Student: The target is a WXG100 family type VII secretion target from Mycobacteroides: MDGRSDSGGVIRVRPEELHHSAAMLHEIAQDLKTAHGQAHGQLTDLLSEFGEGPARSMLAEHLSTWEEETRSHHEHLTGQAEFHTTMAHKFVEIDKL

The starting minibinder is: MRFRRAARAAVRILRNLIESAKRISRKLVRRGDNPPLYEPALKVARVDTEIARRLARKLLKAL

Tutor: Every structure here, and every gain, loss or tie, is computed rather than measured.

Student: What do I13V and P36R do in the first round?

Tutor: Predicted binding is stronger, so both enter the baseline. The smaller Val13 keeps isoleucine's contacts with the target's Ala39, Gln42 and Leu43, while neither Pro36 nor Arg36 has a stable partner. The contacts don't explain the gain or single out either substitution.

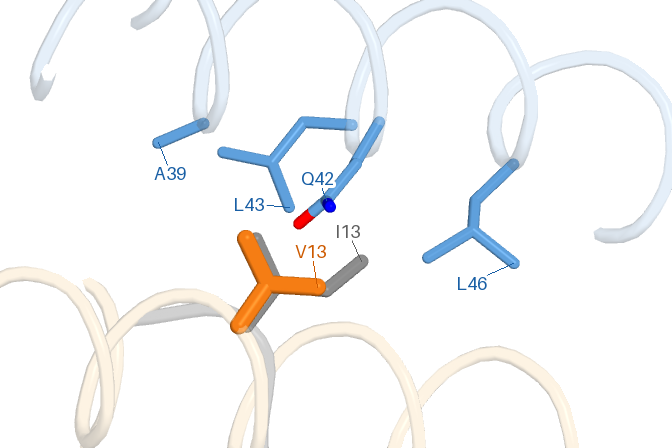
I13V, with the old side chain gray, the new one orange, and target Ala39, Gln42, Leu43 and Leu46 blue. Here and below, any dashes link polar atoms that lie close in one sampled model; some don't hold up in repeat predictions, and the text doesn't count them.

Student: What about F3R?

Tutor: Predicted binding is about the same, and the baseline stays. Phe3 lies against the target's Phe50 and Ala55; arginine keeps only Phe50. An aromatic ring seems dispensable here.

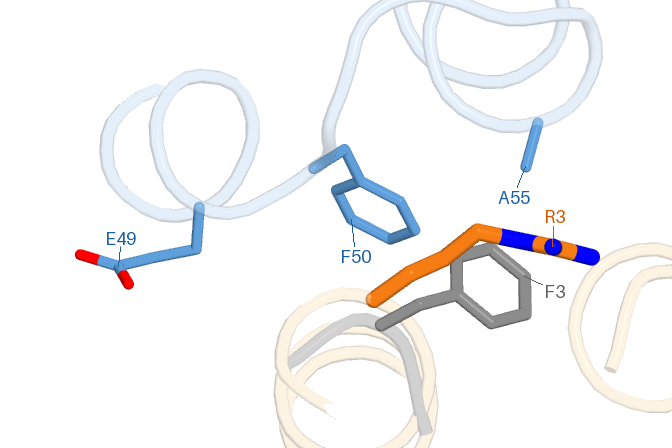
F3R beside target Glu49, Phe50 and Ala55.

Student: And I24M with Y38M?

Tutor: The pair makes predicted binding weaker and is dropped. Met24 still meets the target's Ile28, Asp31 and Leu32. Met38 retains tyrosine's contacts with target Ser21 and Met24 but loses Leu25. That loss may matter, as may the flexibility of two methionines.

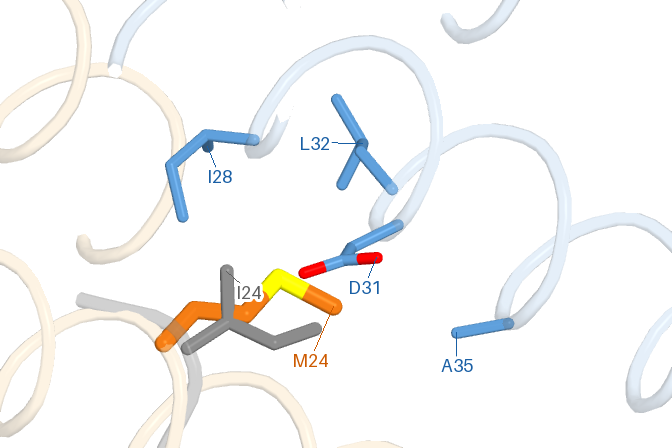
I24M beside target Ile28, Asp31, Leu32 and Ala35.

Student: How does L14M fare?

Tutor: Predicted binding is much weaker. In the binder's first helix, both leucine and methionine reach the target's Leu43 and Trp66, so the partners don't explain it. Leucine's branched shape may fit this hydrophobic spot better.

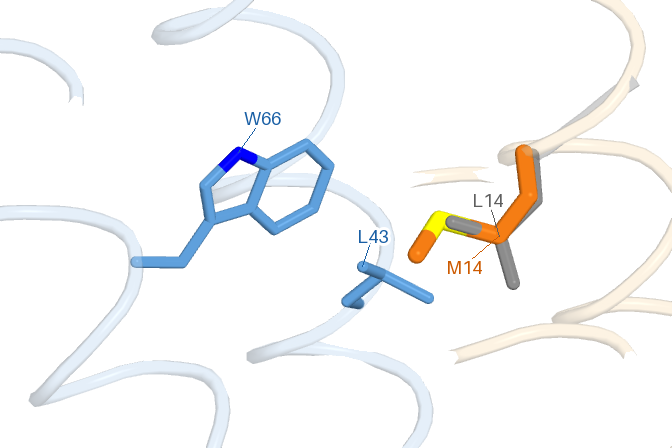
L14M beside target Leu43 and Trp66.

Student: Suppose we combine L14I, D48E and L55F?

Tutor: We get much weaker predicted binding. Ile14 loses the target's Trp66. Glu48 keeps aspartate's hydrogen bond to target His73 and adds bonds to His36 and Trp66, while Phe55 trades target Met58 for Leu63 and Trp66. Extra hydrogen bonds don't guarantee a gain, though the culprit is unclear.

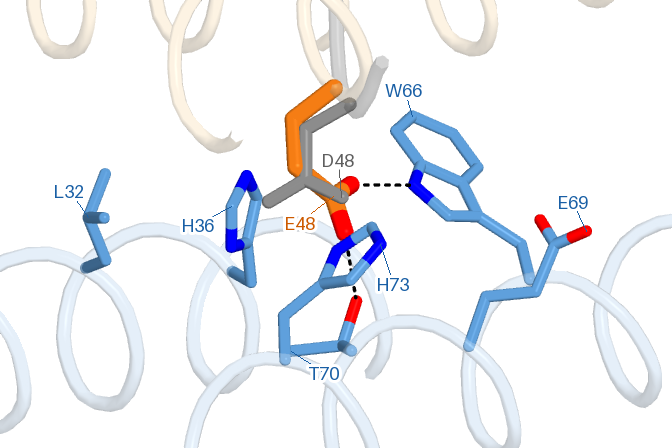
D48E among target Leu32, His36, Trp66, Glu69, Thr70 and His73.

Student: What happens with F3A, K27T and R36N?

Tutor: Predicted binding hardly moves, so the baseline stands. Ala3 only grazes the target's Phe50, Thr27 gives up lysine's salt bridges to target Glu27 and Asp31, and Asn36 picks up target Ile11. Either those salt bridges contribute little or new contacts compensate.

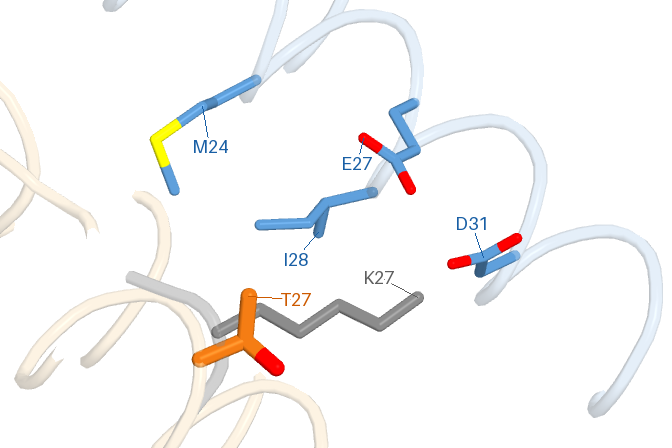
K27T beside target Met24, Glu27, Ile28 and Asp31.

Student: And R2Y, A52G and K58H?

Tutor: Predicted binding is far weaker, and the model cannot place the binder reliably. In the baseline, Arg2 brushes the target's Glu49, Ala52 touches Trp66, and Lys58 meets Met58 and hydrogen-bonds to His62. Glycine could destabilize the binder's second helix, but no substitution is isolated.

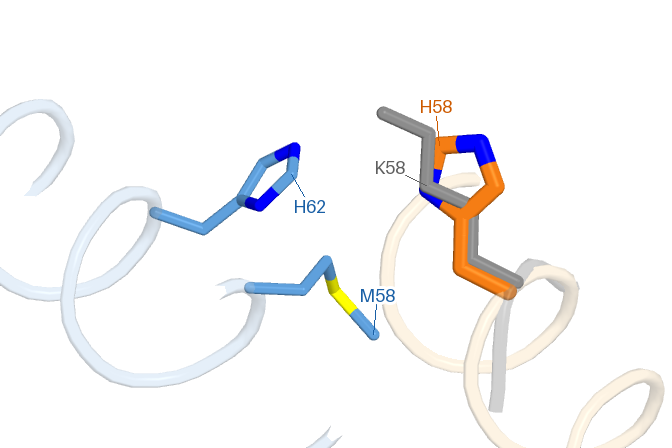
K58H beside target Met58 and His62.

Student: What comes of R2E, N34L and I51V?

Tutor: Much weaker predicted binding. Glu2, like arginine, skims the target's Glu49, now bringing like charges together. Leu34, in the binder's loop, gains faint contact with target Val13 and Glu17, and the shorter Val51 still touches Trp66. Repulsion or looser packing might contribute.

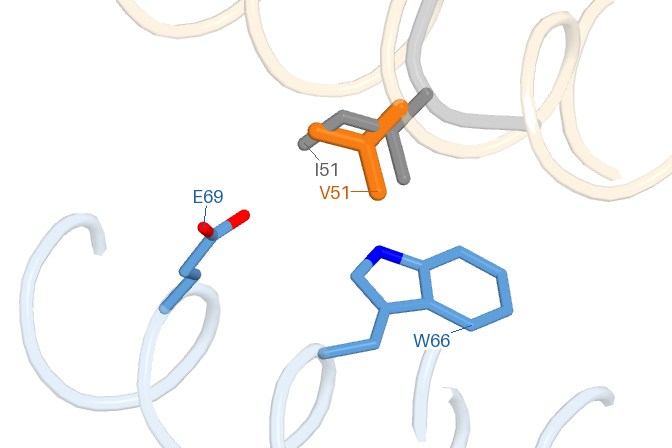
I51V beside target Trp66 and Glu69.

Student: How about A6Y alone?

Tutor: It leaves predicted binding far weaker. Tyr6 keeps alanine's contacts with the target's Glu49 and Phe50 and adds a hydrogen bond to Glu49. However, binder Ala7 and Leu59 both lose Phe50, suggesting that the bulky ring disrupts a close fit.

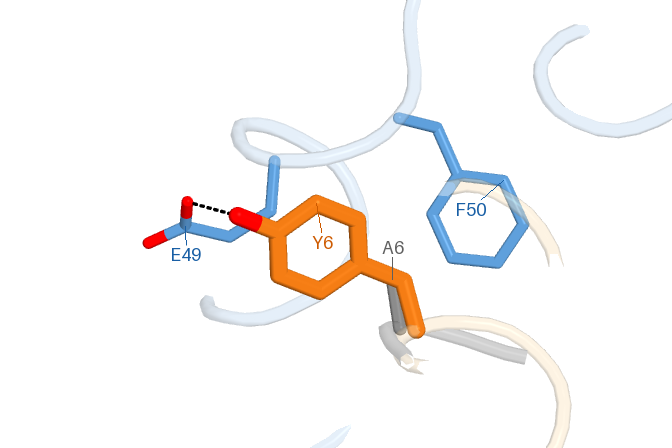
A6Y beside target Glu49 and Phe50.

Student: And A9V with L55H?

Tutor: Predicted binding is again much weaker. Val9 meets the target's Leu46, as alanine does. His55 keeps target His62, touches Trp66 and hydrogen-bonds to Glu69, but abandons Met58 and Leu59. Losing those hydrophobic partners may be costly, though valine could share the blame.

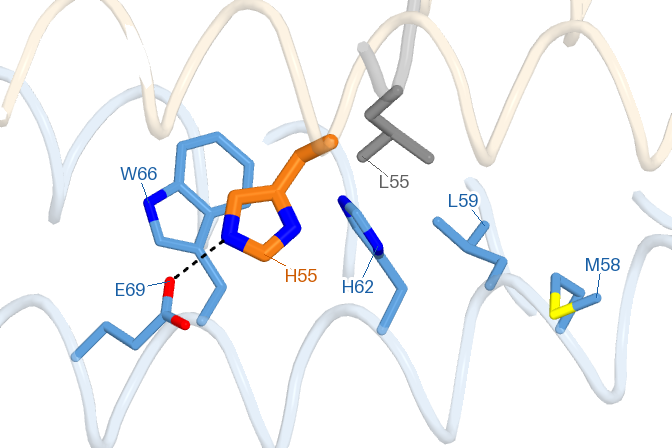
L55H among target Met58, Leu59, His62, Trp66 and Glu69.

Student: What does I51R do?

Tutor: It gives stronger predicted binding and joins the baseline. Isoleucine simply rests against the target's Trp66. Arginine preserves that contact, forms a salt bridge with target Glu69, and hydrogen-bonds to Thr70 and the Trp66 backbone. Its long stem and charged tip seem suited to a site with both aromatic and acidic groups.

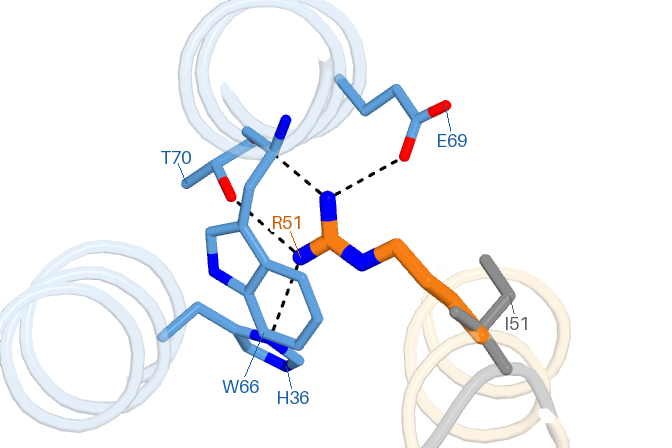
I51R among target His36, Trp66, Glu69 and Thr70.

Student: And F3W?

Tutor: Predicted binding is essentially unchanged, so Phe3 stays. Tryptophan covers the same target residues, Phe50 and Ala55, and its larger ring brings no evident benefit.

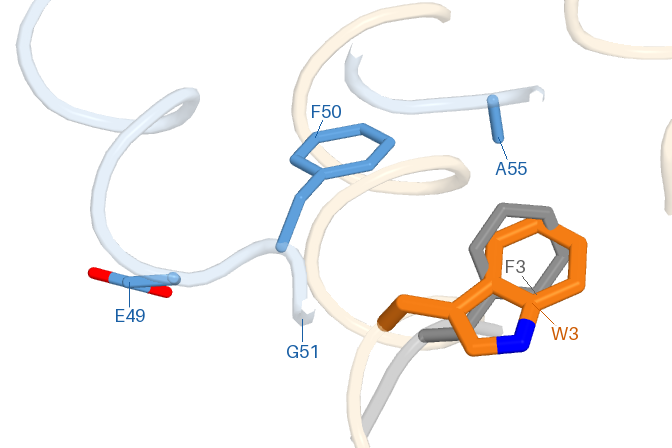
F3W beside target Glu49, Phe50, Gly51 and Ala55.

Student: What about L17I, D33F and V47L?

Tutor: Together they make predicted binding much weaker. Ile17 keeps the target's Ala39 and Trp66 but loses Ala35 and His36. Phe33 swaps a hydrogen bond to target His20 for contact with Glu17, and Leu47 loses valine's light touch on His73. Any of these losses could contribute.

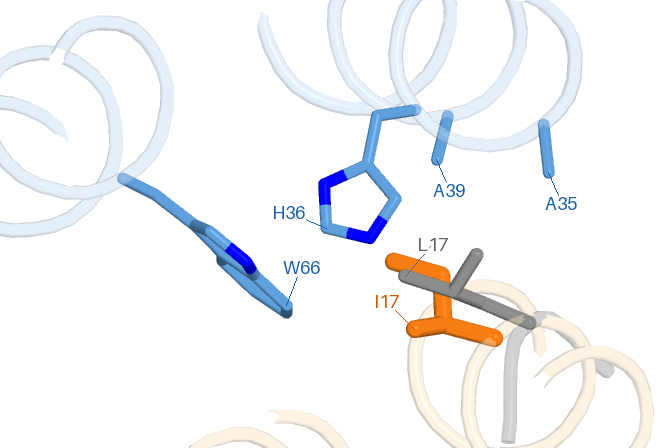
L17I beside target Ala35, His36, Ala39 and Trp66.

Student: How does L14S turn out?

Tutor: Predicted binding is far weaker, with no dependable placement of the binder. Leu14 nestles against the target's Leu43, and small, polar serine presumably cannot fill that space. Given the methionine result, both shape and hydrophobicity appear to matter.

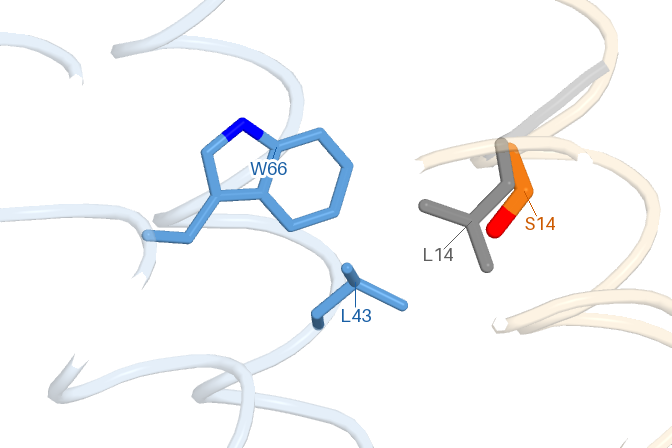
L14S beside target Leu43 and Trp66.

Student: And L17M, I24T and N34Q?

Tutor: The result is much weaker predicted binding. Met17 loses the target's Ala35. Thr24 only brushes target Ile28, whereas isoleucine also reaches Asp31 and Leu32. Gln34 gains just glancing contact with target Arg12 and Glu17. Thinner packing along the binder's first helix is a plausible cause.

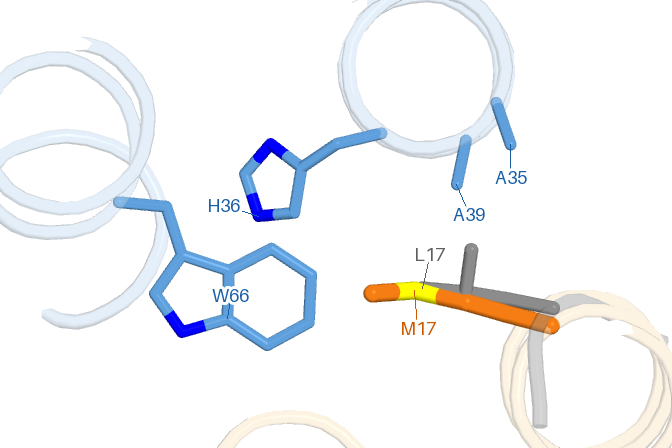
L17M beside target Ala35, His36, Ala39 and Trp66.

Student: What if we take P40A, A52L and L55F?

Tutor: Predicted binding comes out far weaker. Ala40 keeps proline's contact with the target's Gln80. Leu52 and Phe55 both gain target Trp66, and Phe55 loses Met58. Meanwhile, binder Arg51 loses its packing against Trp66 and its bond to Thr70, perhaps through crowding.

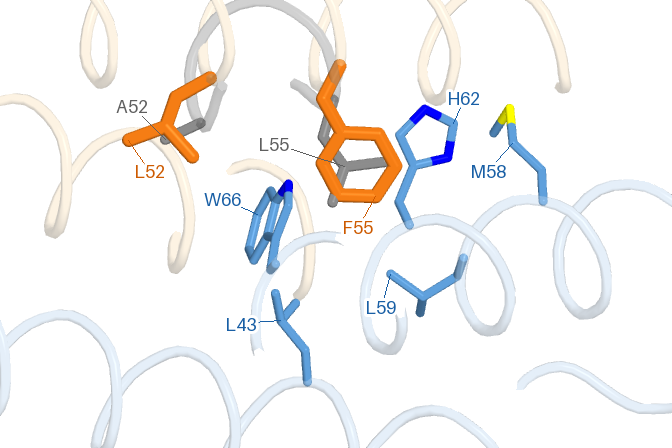
L55F and A52L among target Leu43, Met58, Leu59, His62 and Trp66.

Student: And L17Y, L28I and D48Q?

Tutor: Predicted binding is stronger, and all three are carried forward. Tyr17 keeps leucine's partners, the target's Ala35, His36, Ala39 and Trp66, possibly covering them more fully. Binder Ile28 retains target Ile28 but loses Met24. Gln48 gives up target His36, keeps the hydrogen bond to His73 and adds bonds to Trp66 and Thr70, while binder Arg51 loses its own to Thr70. Glutamine's longer reach and ability to both donate and accept may help, but the credit cannot be divided.

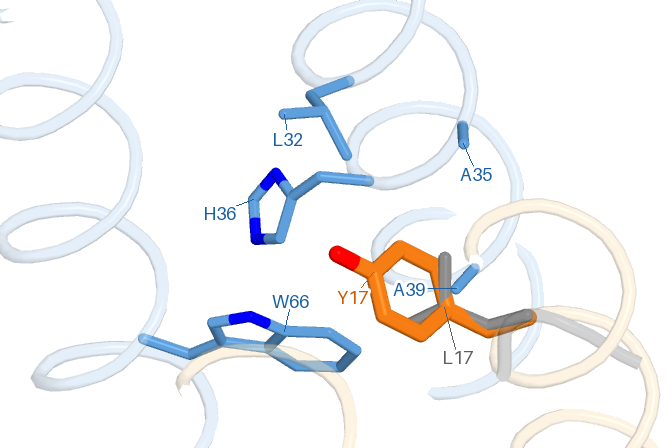
L17Y among target Leu32, Ala35, His36, Ala39 and Trp66.

Student: Which design is best overall?

Tutor: This latest baseline, carrying I13V, L17Y, L28I, P36R, D48Q and I51R. Its modelled interface is confident, and predicted binding is far stronger than at the start: MRFRRAARAAVRVLRNYIESAKRISRKIVRRGDNPRLYEPALKVARVQTERARRLARKLLKAL

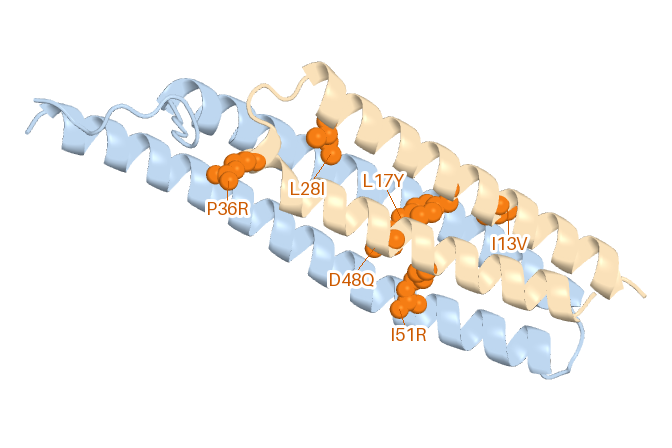
The final complex, with the target pale blue, the binder pale orange and the changed side chains as orange spheres.

Student: So what does this target want from a binder?

Tutor: The predictions favor close hydrophobic packing from two helices, with polar contacts alongside. The clearest single-substitution evidence supports Leu14 against the target's Leu43 and Trp66, a small Ala6 by target Glu49 and Phe50, and Arg51 spanning target Trp66 and Glu69.

Combined substitutions more tentatively favor Tyr17 across target Ala35, His36, Ala39 and Trp66, and Gln48 bonding to target Trp66, Thr70 and His73. They also support keeping Ile24 against target Ile28 and Leu32, and Leu55 against target Met58 and Leu59. Binder position 3 tolerates varied side chains.

The predictions argue against methionine or serine at binder position 14, a bulky ring at 6 and, less certainly, rings at 55. A new hydrogen bond seems a poor trade when it disturbs the surrounding fit.